# Fitting a minibinder to an Hcy-binding domain

A site built mostly from loops poses a mixed chemical problem: a binder has to cover nonpolar side chains while satisfying the exposed backbone groups and carboxylates between them. Here the site belonged to an Hcy-binding domain-containing protein from Pseudomonadota, and the designs were variants of a 78-residue minibinder. All structures and outcomes were predictions, with no experiments behind them.

Target sequence: MTEIAFLDGGLGQEINKRSSAPGAHPLWSIMVMIEEGPDIIKAVHHDFINAGSKVVAVNAYSATPTRMTANGYGEHFEAVQKTAVRLARDARDEAGADVAIAGCLPPLVASYVASAAHDYEQSLDEYRKIVAMQKDGVDLFLIETISNLSEARAAVTAVTEAGFKAFVGLTIADDLTATLRSGEKLDSVLEALADDGVEAVMLNCSIPEAIDAAIPALASSGLRFGAYANGFTAIDGMTPGSTVDNLEARKDLGPEAYAVHVDRWIGHGASIIGGCCEIGPDHIAFLADHLTGQGHELVKLG

Starting binder: SVSIKEWKALFKELGLNMSDKRLENLTSGDPEKADELYQEIKQAVKDKDYAQAFSYIGELAQLAPGGNKKLVYYLFGK

Folding the sequences together gives this model.
């Protein structure tokens, strides 16, 4: 029997299923929240809670100072951040659920494009602003989908100086190289983060196959670790230059197929499990039954 | 008007591999606006103003809703 911290999955796709918007705004999950209504966001949180998640991540991934300002919504930053926290808390309270509310420290400019990341000082400045908005309403922070060490360290500093443990999610290349999307080697990054005293490291928002190849490095690091993968179509790891056109929900990665990867990660010692993009409430519900049927206990992250 | 080859080269500078089909979908509905956005994105990348570059890419994605949701999900969503 192993305690498994059991996260939610991808909020964005579930929100999209409920949205009536004809196109995709760069802040669209935020725009859905403020223009179509907060009840959509709460309904998605309820779906994951009802599926068995023990962590509810706030819907603030897109709401960085950089992204808000660049899209003309800079003056709305505080209200959006506070609303995202309130909706997650309201869903927990309404469900009467024993779950943790996780704040969100995302890539500040764009996901997966390490060359676009801010330097350490600007990243630290923005992460401090995000932490200040969320800290009074959350139980922990998830640093998620970070493509390089410098941005990860900025986020670690912002959460630890605020008195929170650092849970660091890194996104690696969708291939078998075990490298961050910056090109930095995962084992070197893990060594640096271990020296920083982080609480845990996760691989998130990479395809399950890339995580499978990289999980032994996590197991050898001495750090507590976990994974939560993308459910959209993989970049072809055997063909250089895979395209964004391959990004759609994987028909070959239903709940049972995803659980095969999860079992492999747990077999290497992973203790933090969830889903990322295109991993929905059906995946989470299946995993909850699967893991408890194996004798694991699903717990909050903390 | 800006060619598909030129668009592919611009996105490749950002580490994004874009197919001909996706670029045709993003640009064909409003070619004049797409050409304007190409110049703005190119200038922002040259200036290393990535916040602005990705804001313009977001505008490009809105020109062709059926084709642009995947790009938005990749870059900005979770």
């Amino acid at each position: 029997m192993t305690e498994i911290a059991f996260l939610d999955g991808g909020l964005g796709q579930e929100i999209n299923k409920r949205s009536s918007a004809p196109g995709a705004h760069p802040l669209w999950s935020i725009m859905v929240m403020i223009e179509e209504g907060p009840d959509i966001i709460k309904a998605v949180h309820h779906d994951f809670i009802n599926a068995g998640s023990k962590v509810v991540a706030v819907n603030a991934y897109s709401a960085t100072p950089t992204r808000m300002t660049a899209n003309g919504y800079g003056e709305h930053f505080e209200a959006v951040q506070k609303t995202a926290v309130r909706l997650a808390r309201d869903a927990r309270d309404e469900a009467g659920a024993d779950v943790a509310i996780a704040g969100c420290l995302p890539p500040l400019v764009a996901s997966y494009v390490a060359s676009a990341a801010h330097d350490y000082e600007q990243s630290l400045d923005e992460y401090r602003k995000i932490v200040a908005m969320q800290k009074d309403g959350v139980d922990l922070f998830l640093i998620e989908t970070i493509s390089n060490l410098s941005e990860a360290r900025a986020a670690v500093t912002a959460v630890t100086e605020a008195g929170f443990k650092a849970f660091v999610g890194l996104t690696i290349a969708d291939d078998l190289t075990a490298t961050l999307r910056s090109g930095e080697k995962l084992d070197s990054v893990l060594e640096a983060l271990a020296d920083d005293g982080v609480e845990a490291v996760m691989l998130n928002c990479s395809i399950p196959e890339a995580i499978d190849a990289a999980i032994p490095a996590l197991a050898s690091s001495g750090l507590r670790f976990g994974a939560y993968a993308n459910g959209f179509t993989a970049i072809d790891g055997m063909t250089p230059g895979s395209t964004v056109d391959n990004l759609e929900a994987r028909k070959d990665l239903g709940p049972e197929a995803y659980a095969v990867h999860v079992d492999r990660w747990i077999g290497h010692g992973a203790s933090i499990i969830g889903g990322c993009c295109e991993i929905g409430p059906d995946h989470i519900a299946f995993l909850a039954d699967h893991l408890t049927g194996q004798g694991h206990e699903l717990v909050k992250l903390g | 008007s800006v060619s598909i080859k030129e668009w592919k080269a611009l996105f490749k500078e950002l580490g994004l591999n874009m197919s001909d089909k996706r670029l045709e979908n993003l640009t064909s509905g409003d070619p004049e606006k797409a050409d304007e956005l190409y110049q703005e994105i190119k200038q922002a990348v040259k200036d290393k103003d990535y916040a602005q570059a990705f804001s313009y890419i977001g505008e490009l994605a809105q020109l062709a809703p059926g084709g642009n949701k995947k790009l938005v999900y990749y870059l900005f969503g979770k």

Each trial made substitutions in the binder and was compared with the parent sequence, meaning the best design up to that point.

## Trial 1: A to G at position 51, K to Q at position 70

A51, in binder helix 4, only grazed the target. K70, in helix 5, lay against target L247 and formed a salt bridge with E248. The pair was predicted to be helpful and was carried forward.

G51 remained peripheral, while Q70 traded the salt bridge for a hydrogen bond to the target's L247 backbone. Binder R22 and L71 also gained contacts with target V244. A neutral amide may suit this loop, although neither substitution was tested alone.

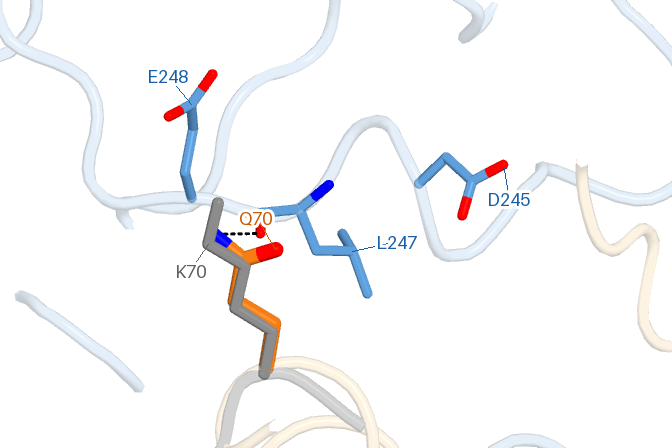
K to Q at position 70, with the old side chain gray, the new one orange, and target D245, L247 and E248 blue. Each close-up shows one of several predicted models, with close polar atoms joined by dashes; the description keeps to bonds found in a majority of the models.

## Trial 2: L to M at position 14, Q to L at position 70

L14, in binder helix 1, brushed target V113 and S115, and Q70 bonded to the target's L247 backbone. Replacing both was computed to be unfavorable, so the parent sequence stayed.

The M14 backbone bonded to target S115, and L70 rested against target F232, L247 and E248. Leucine's side chain cannot hydrogen-bond, which may have mattered, but binder R22 also lost its salt bridge to target D245.

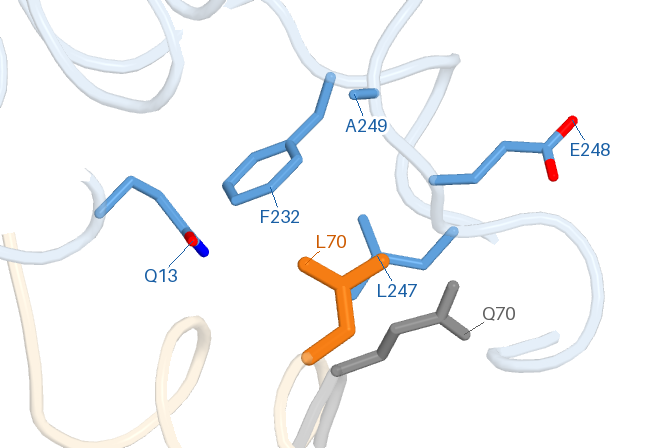
Q to L at position 70, near target F232, L247 and E248.

## Trial 3: V to K at position 72

V72, in binder helix 5, sat against target A24 and W28. Lysine was predicted to destabilize the complex and was dropped.

K72 made only glancing contacts, and the backbone-to-backbone bond between binder L75 and target S111 disappeared. A long, charged side chain probably fitted this nonpolar patch poorly.

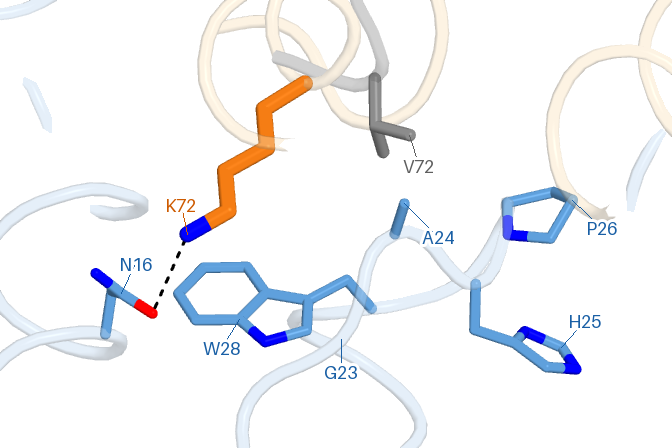
V to K at position 72, near target A24, P26 and W28.

## Trial 4: F to I at position 76

F76, at the end of binder helix 5, leaned on target P26 while its backbone bonded to target S62 and R67. Isoleucine was predicted to be very harmful and was rejected.

I76 touched target P26 and W28 and kept the R67 bond, but lost the one to S62. A beta-branched residue may have seated the backbone less well than the flat ring did.

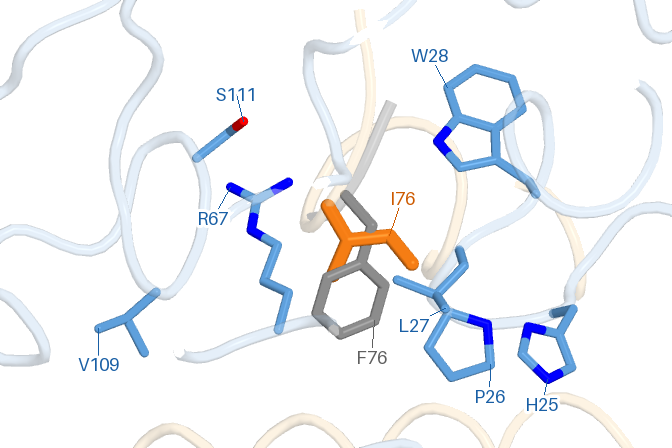
F to I at position 76, near target P26, W28 and R67.

## Trial 5: M to V at position 18, K to Y at position 69

Binder loop residue M18 contacted target V244, and K69 in helix 5 skimmed target N16 and A24. The substitutions were predicted to be harmless but no improvement, and neither was kept.

V18 had no persistent contact, whereas Y69 bonded to target Q13 and met W28. Loss and gain may have cancelled, or both may have mattered little.

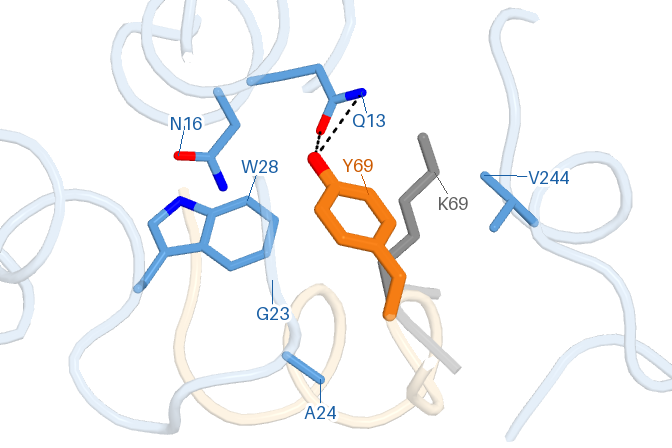
K to Y at position 69, near target Q13, N16 and W28.

## Trial 6: N to D at position 68

N68, in the loop before binder helix 5, had no lasting target contact. Aspartate was predicted to stabilize the complex and joined the parent sequence.

D68 only brushed target A24, so its direct contacts did not explain the gain. Binder K78 acquired a backbone bond to target L11. Aspartate often caps the start of a helix, and it may have steadied this one.

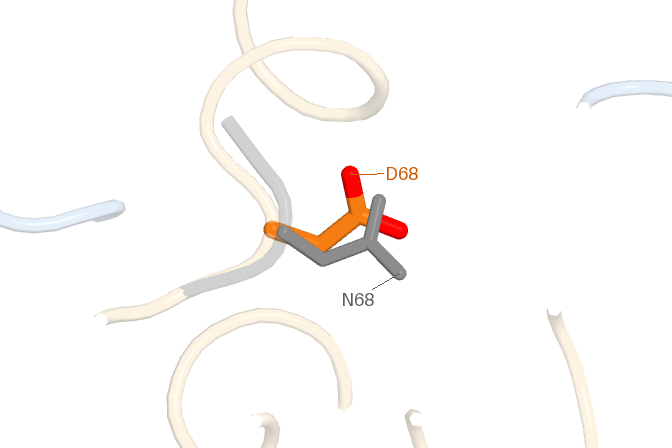
N to D at position 68, with no target residue close enough to draw.

## Trial 7: Y to M at position 73, Y to F at position 74

In binder helix 5, Y73 touched target Q13, N16 and W28, hydrogen-bonding to N16, while Y74 met target Y112 and L247. The pair was computed to be neutral, leaving the parent sequence unchanged.

M73 still reached target Q13 and W28, and F74 added target I235 to the earlier contacts. Neither hydroxyl appeared essential.

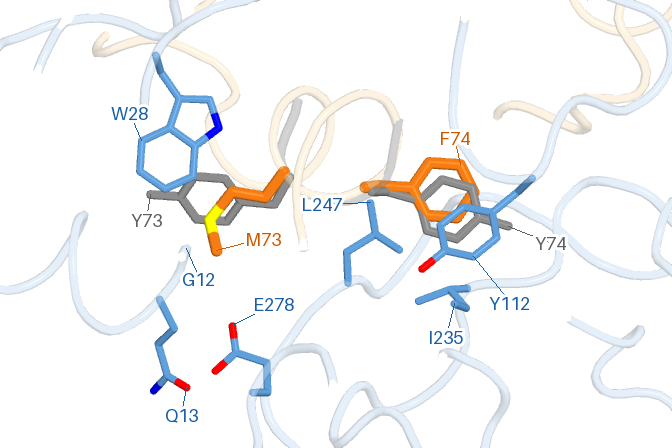
Y to M at position 73 and Y to F at position 74, near target Q13, W28, Y112 and L247.

## Trial 8: D to Y at position 68, F to G at position 76

D68 lay just within reach of target A24, and F76 engaged target P26, S62 and R67. The variant was computed to be strongly unfavorable and was discarded.

Y68 reached target P22 and G23, but G76 kept only faint contacts and lost the backbone bonds. Removing the ring was the likelier cause, given trial 4, though losing aspartate may have contributed.

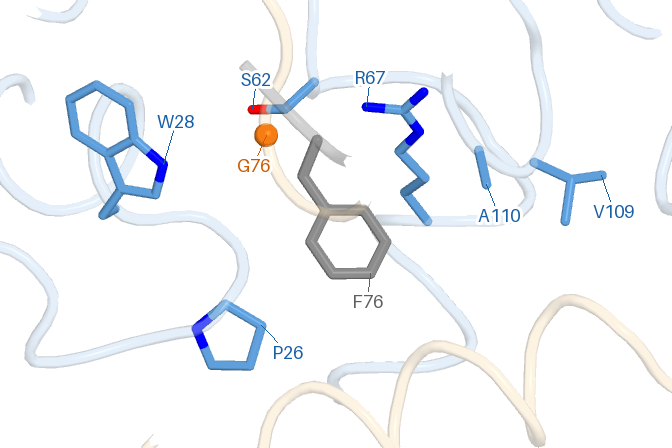
F to G at position 76, near target P26, S62 and R67.

## Trial 9: R to L at position 22, Q to K at position 70

R22, in binder helix 2, lay along target V244 and D245 and bonded to the V244 backbone, as Q70 did to that of target L247. The change was predicted to be harmful and was not retained.

L22 preserved the packing without the bond, and K70 made only marginal contact. Losing hydrogen bonds to this target loop plausibly explained the result, though the two effects could not be separated.

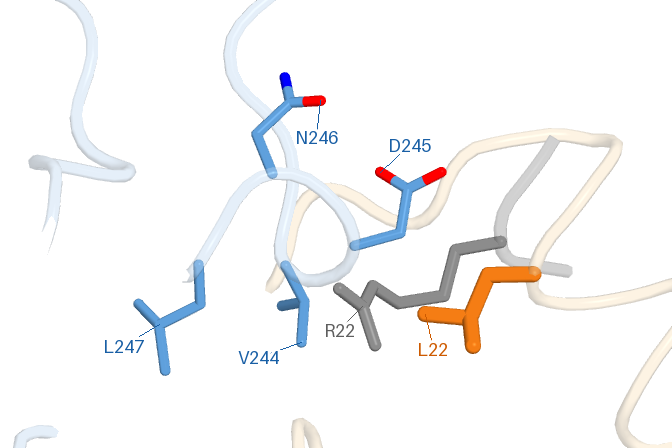
R to L at position 22, near target V244 and D245.

## Trial 10: Q to D at position 70, F to E at position 76

Q70 bonded to target L247, and F76 covered target P26. The two acids were predicted to destabilize the complex severely, and the parent sequence stood.

D70 still touched target L247, and E76 rested on target S62, but the hydrogen bonds at both positions were gone. Placing a carboxylate where the ring had been was probably costly.

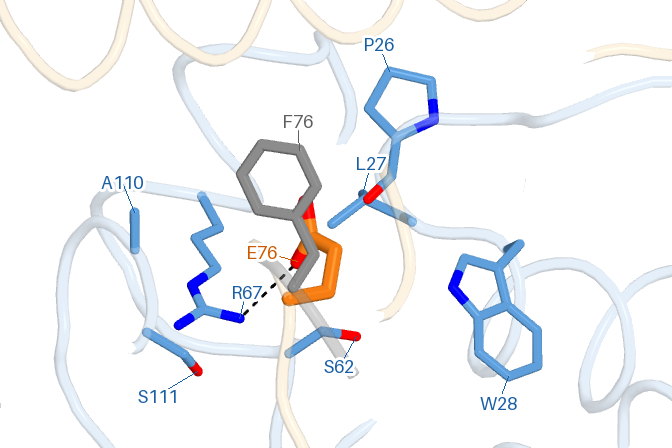
F to E at position 76, near target P26, S62 and R67.

## Trial 11: Y to D at position 73

Y73 contacted target Q13, N16 and W28. Aspartate was predicted to be harmless, with no gain to carry forward.

D73 bonded to target Q13 and stayed against W28, although it approached the like charge of target E278. Together with trial 7, this suggested a tolerant position.

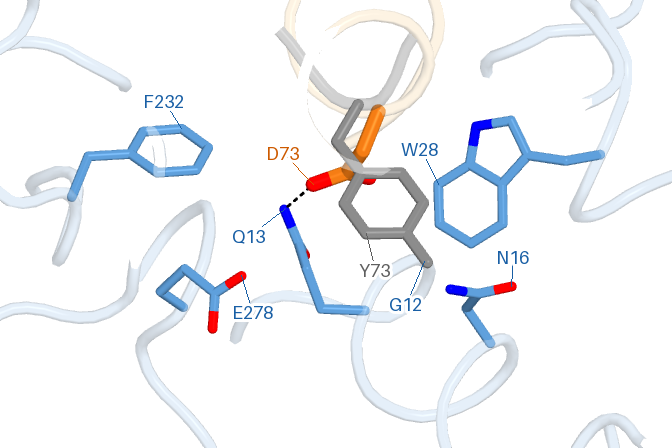
Y to D at position 73, near target Q13, W28 and E278.

## Trial 12: L to M at position 75, G to F at position 77

L75, in binder helix 5, bonded through its backbone to target S111. G77, in the tail, grazed target Y61, S111 and C277. The pair was computed to be neutral and was not adopted.

M75 kept the backbone bonds, and F77 spread over target P26, W28, S29 and S62. The contacts did not explain why this extra packing brought no benefit.

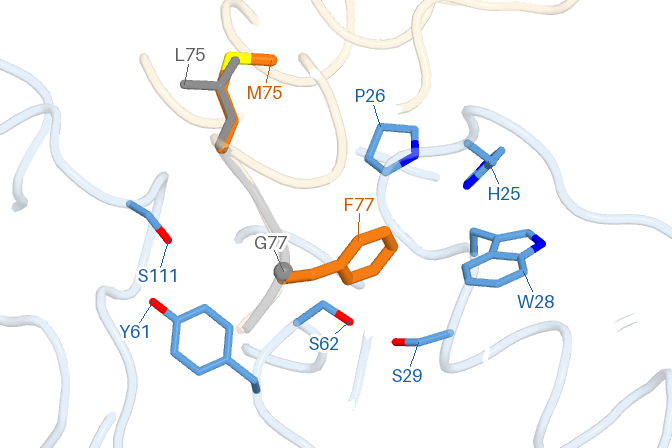
L to M at position 75 and G to F at position 77, near target W28, S29 and S111.

## Trial 13: D to A at position 68, Y to L at position 74

D68 skimmed target A24, while Y74 rested on target Y112 and L247. These substitutions were predicted to be highly harmful and were dropped.

A68 made no stable contact, and binder K78 lost its bond to target L11. L74 kept the old neighbors and added target I235 and M238. Ring shape may have mattered more than reach, but the loss of D68 could also have been responsible.

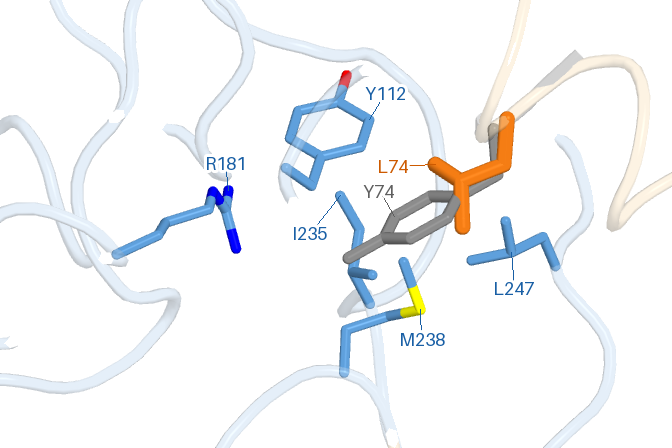
Y to L at position 74, near target Y112, I235, M238 and L247.

## Trial 14: Y to I at position 74, F to V at position 76

Y74 adjoined target Y112 and L247, and F76 lay on target P26. Replacing both rings was computed to be very unfavorable, so the parent sequence remained.

I74 exchanged target Y112 for M238. V76 still touched target P26 but lost the bonds to S62 and R67. Beta-branched residues may have distorted the helix end, and the change at position 76 alone might have sufficed.

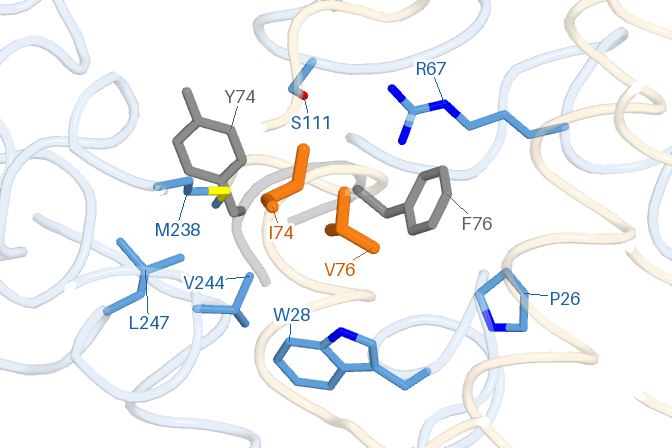
Y to I at position 74 and F to V at position 76, near target P26, R67, M238 and L247.

## Trial 15: S to M at position 55, G to L at position 77

S55, in binder helix 4, hydrogen-bonded to target N71 and the A70 backbone, while G77 hardly engaged the target. The pair was computed to be favorable and was kept.

M55 lay against target A70 and N71 without those bonds, and L77 settled against target W28 and S29. Added nonpolar contact was a plausible cause, but neither substitution could be credited alone.

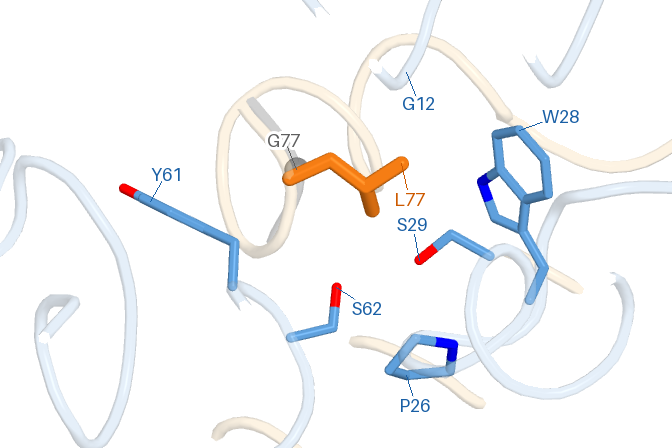
G to L at position 77, near target W28, S29 and Y61.

## What this target wants from a binder

The best design came from trial 15 and was computed to be far more favorable than the start. It carried the new residues G51, M55, D68, Q70 and L77.

Final binder: SVSIKEWKALFKELGLNMSDKRLENLTSGDPEKADELYQEIKQAVKDKDYGQAFMYIGELAQLAPGGDKQLVYYLFLK

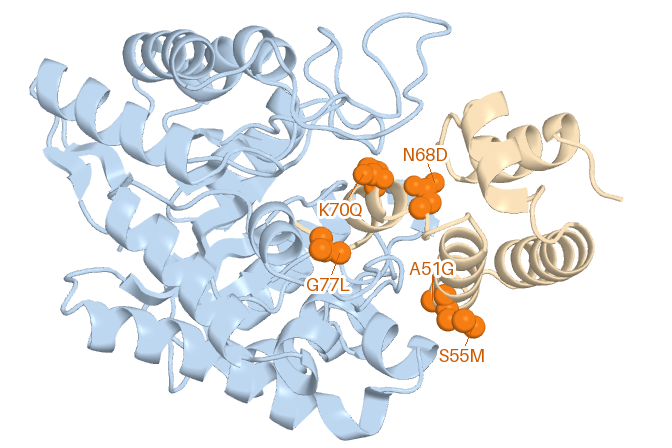
The final complex, with the target pale blue, the binder pale orange, and side chains that differ from the start as orange spheres.

The predictions favored an interface centered on binder helix 5 and its tail. Single substitutions gave the clearest preferences: phenylalanine at position 76 against target P26, compact nonpolar valine at 72, and aspartate at 68. Paired substitutions suggested an aromatic ring at 74, hydrogen-bond donors at 22 and 70 facing the target's V244 to L247 backbone, and methionine at 55 together with leucine at 77. Position 73 was permissive.

In the final model, the binder's L75 backbone bonded to target S111, binder F54 covered target V109, A110, V113 and A116, and binder K78 formed salt bridges with target D8 and E144. Positions 54 and 78 were never varied, so their importance remained untested.

The predictions argued against lysine at 72 and against every replacement tried at 76, whether branched, tiny or acidic. Less directly, they also disfavored aliphatic residues at 74 and giving up glutamine at 70.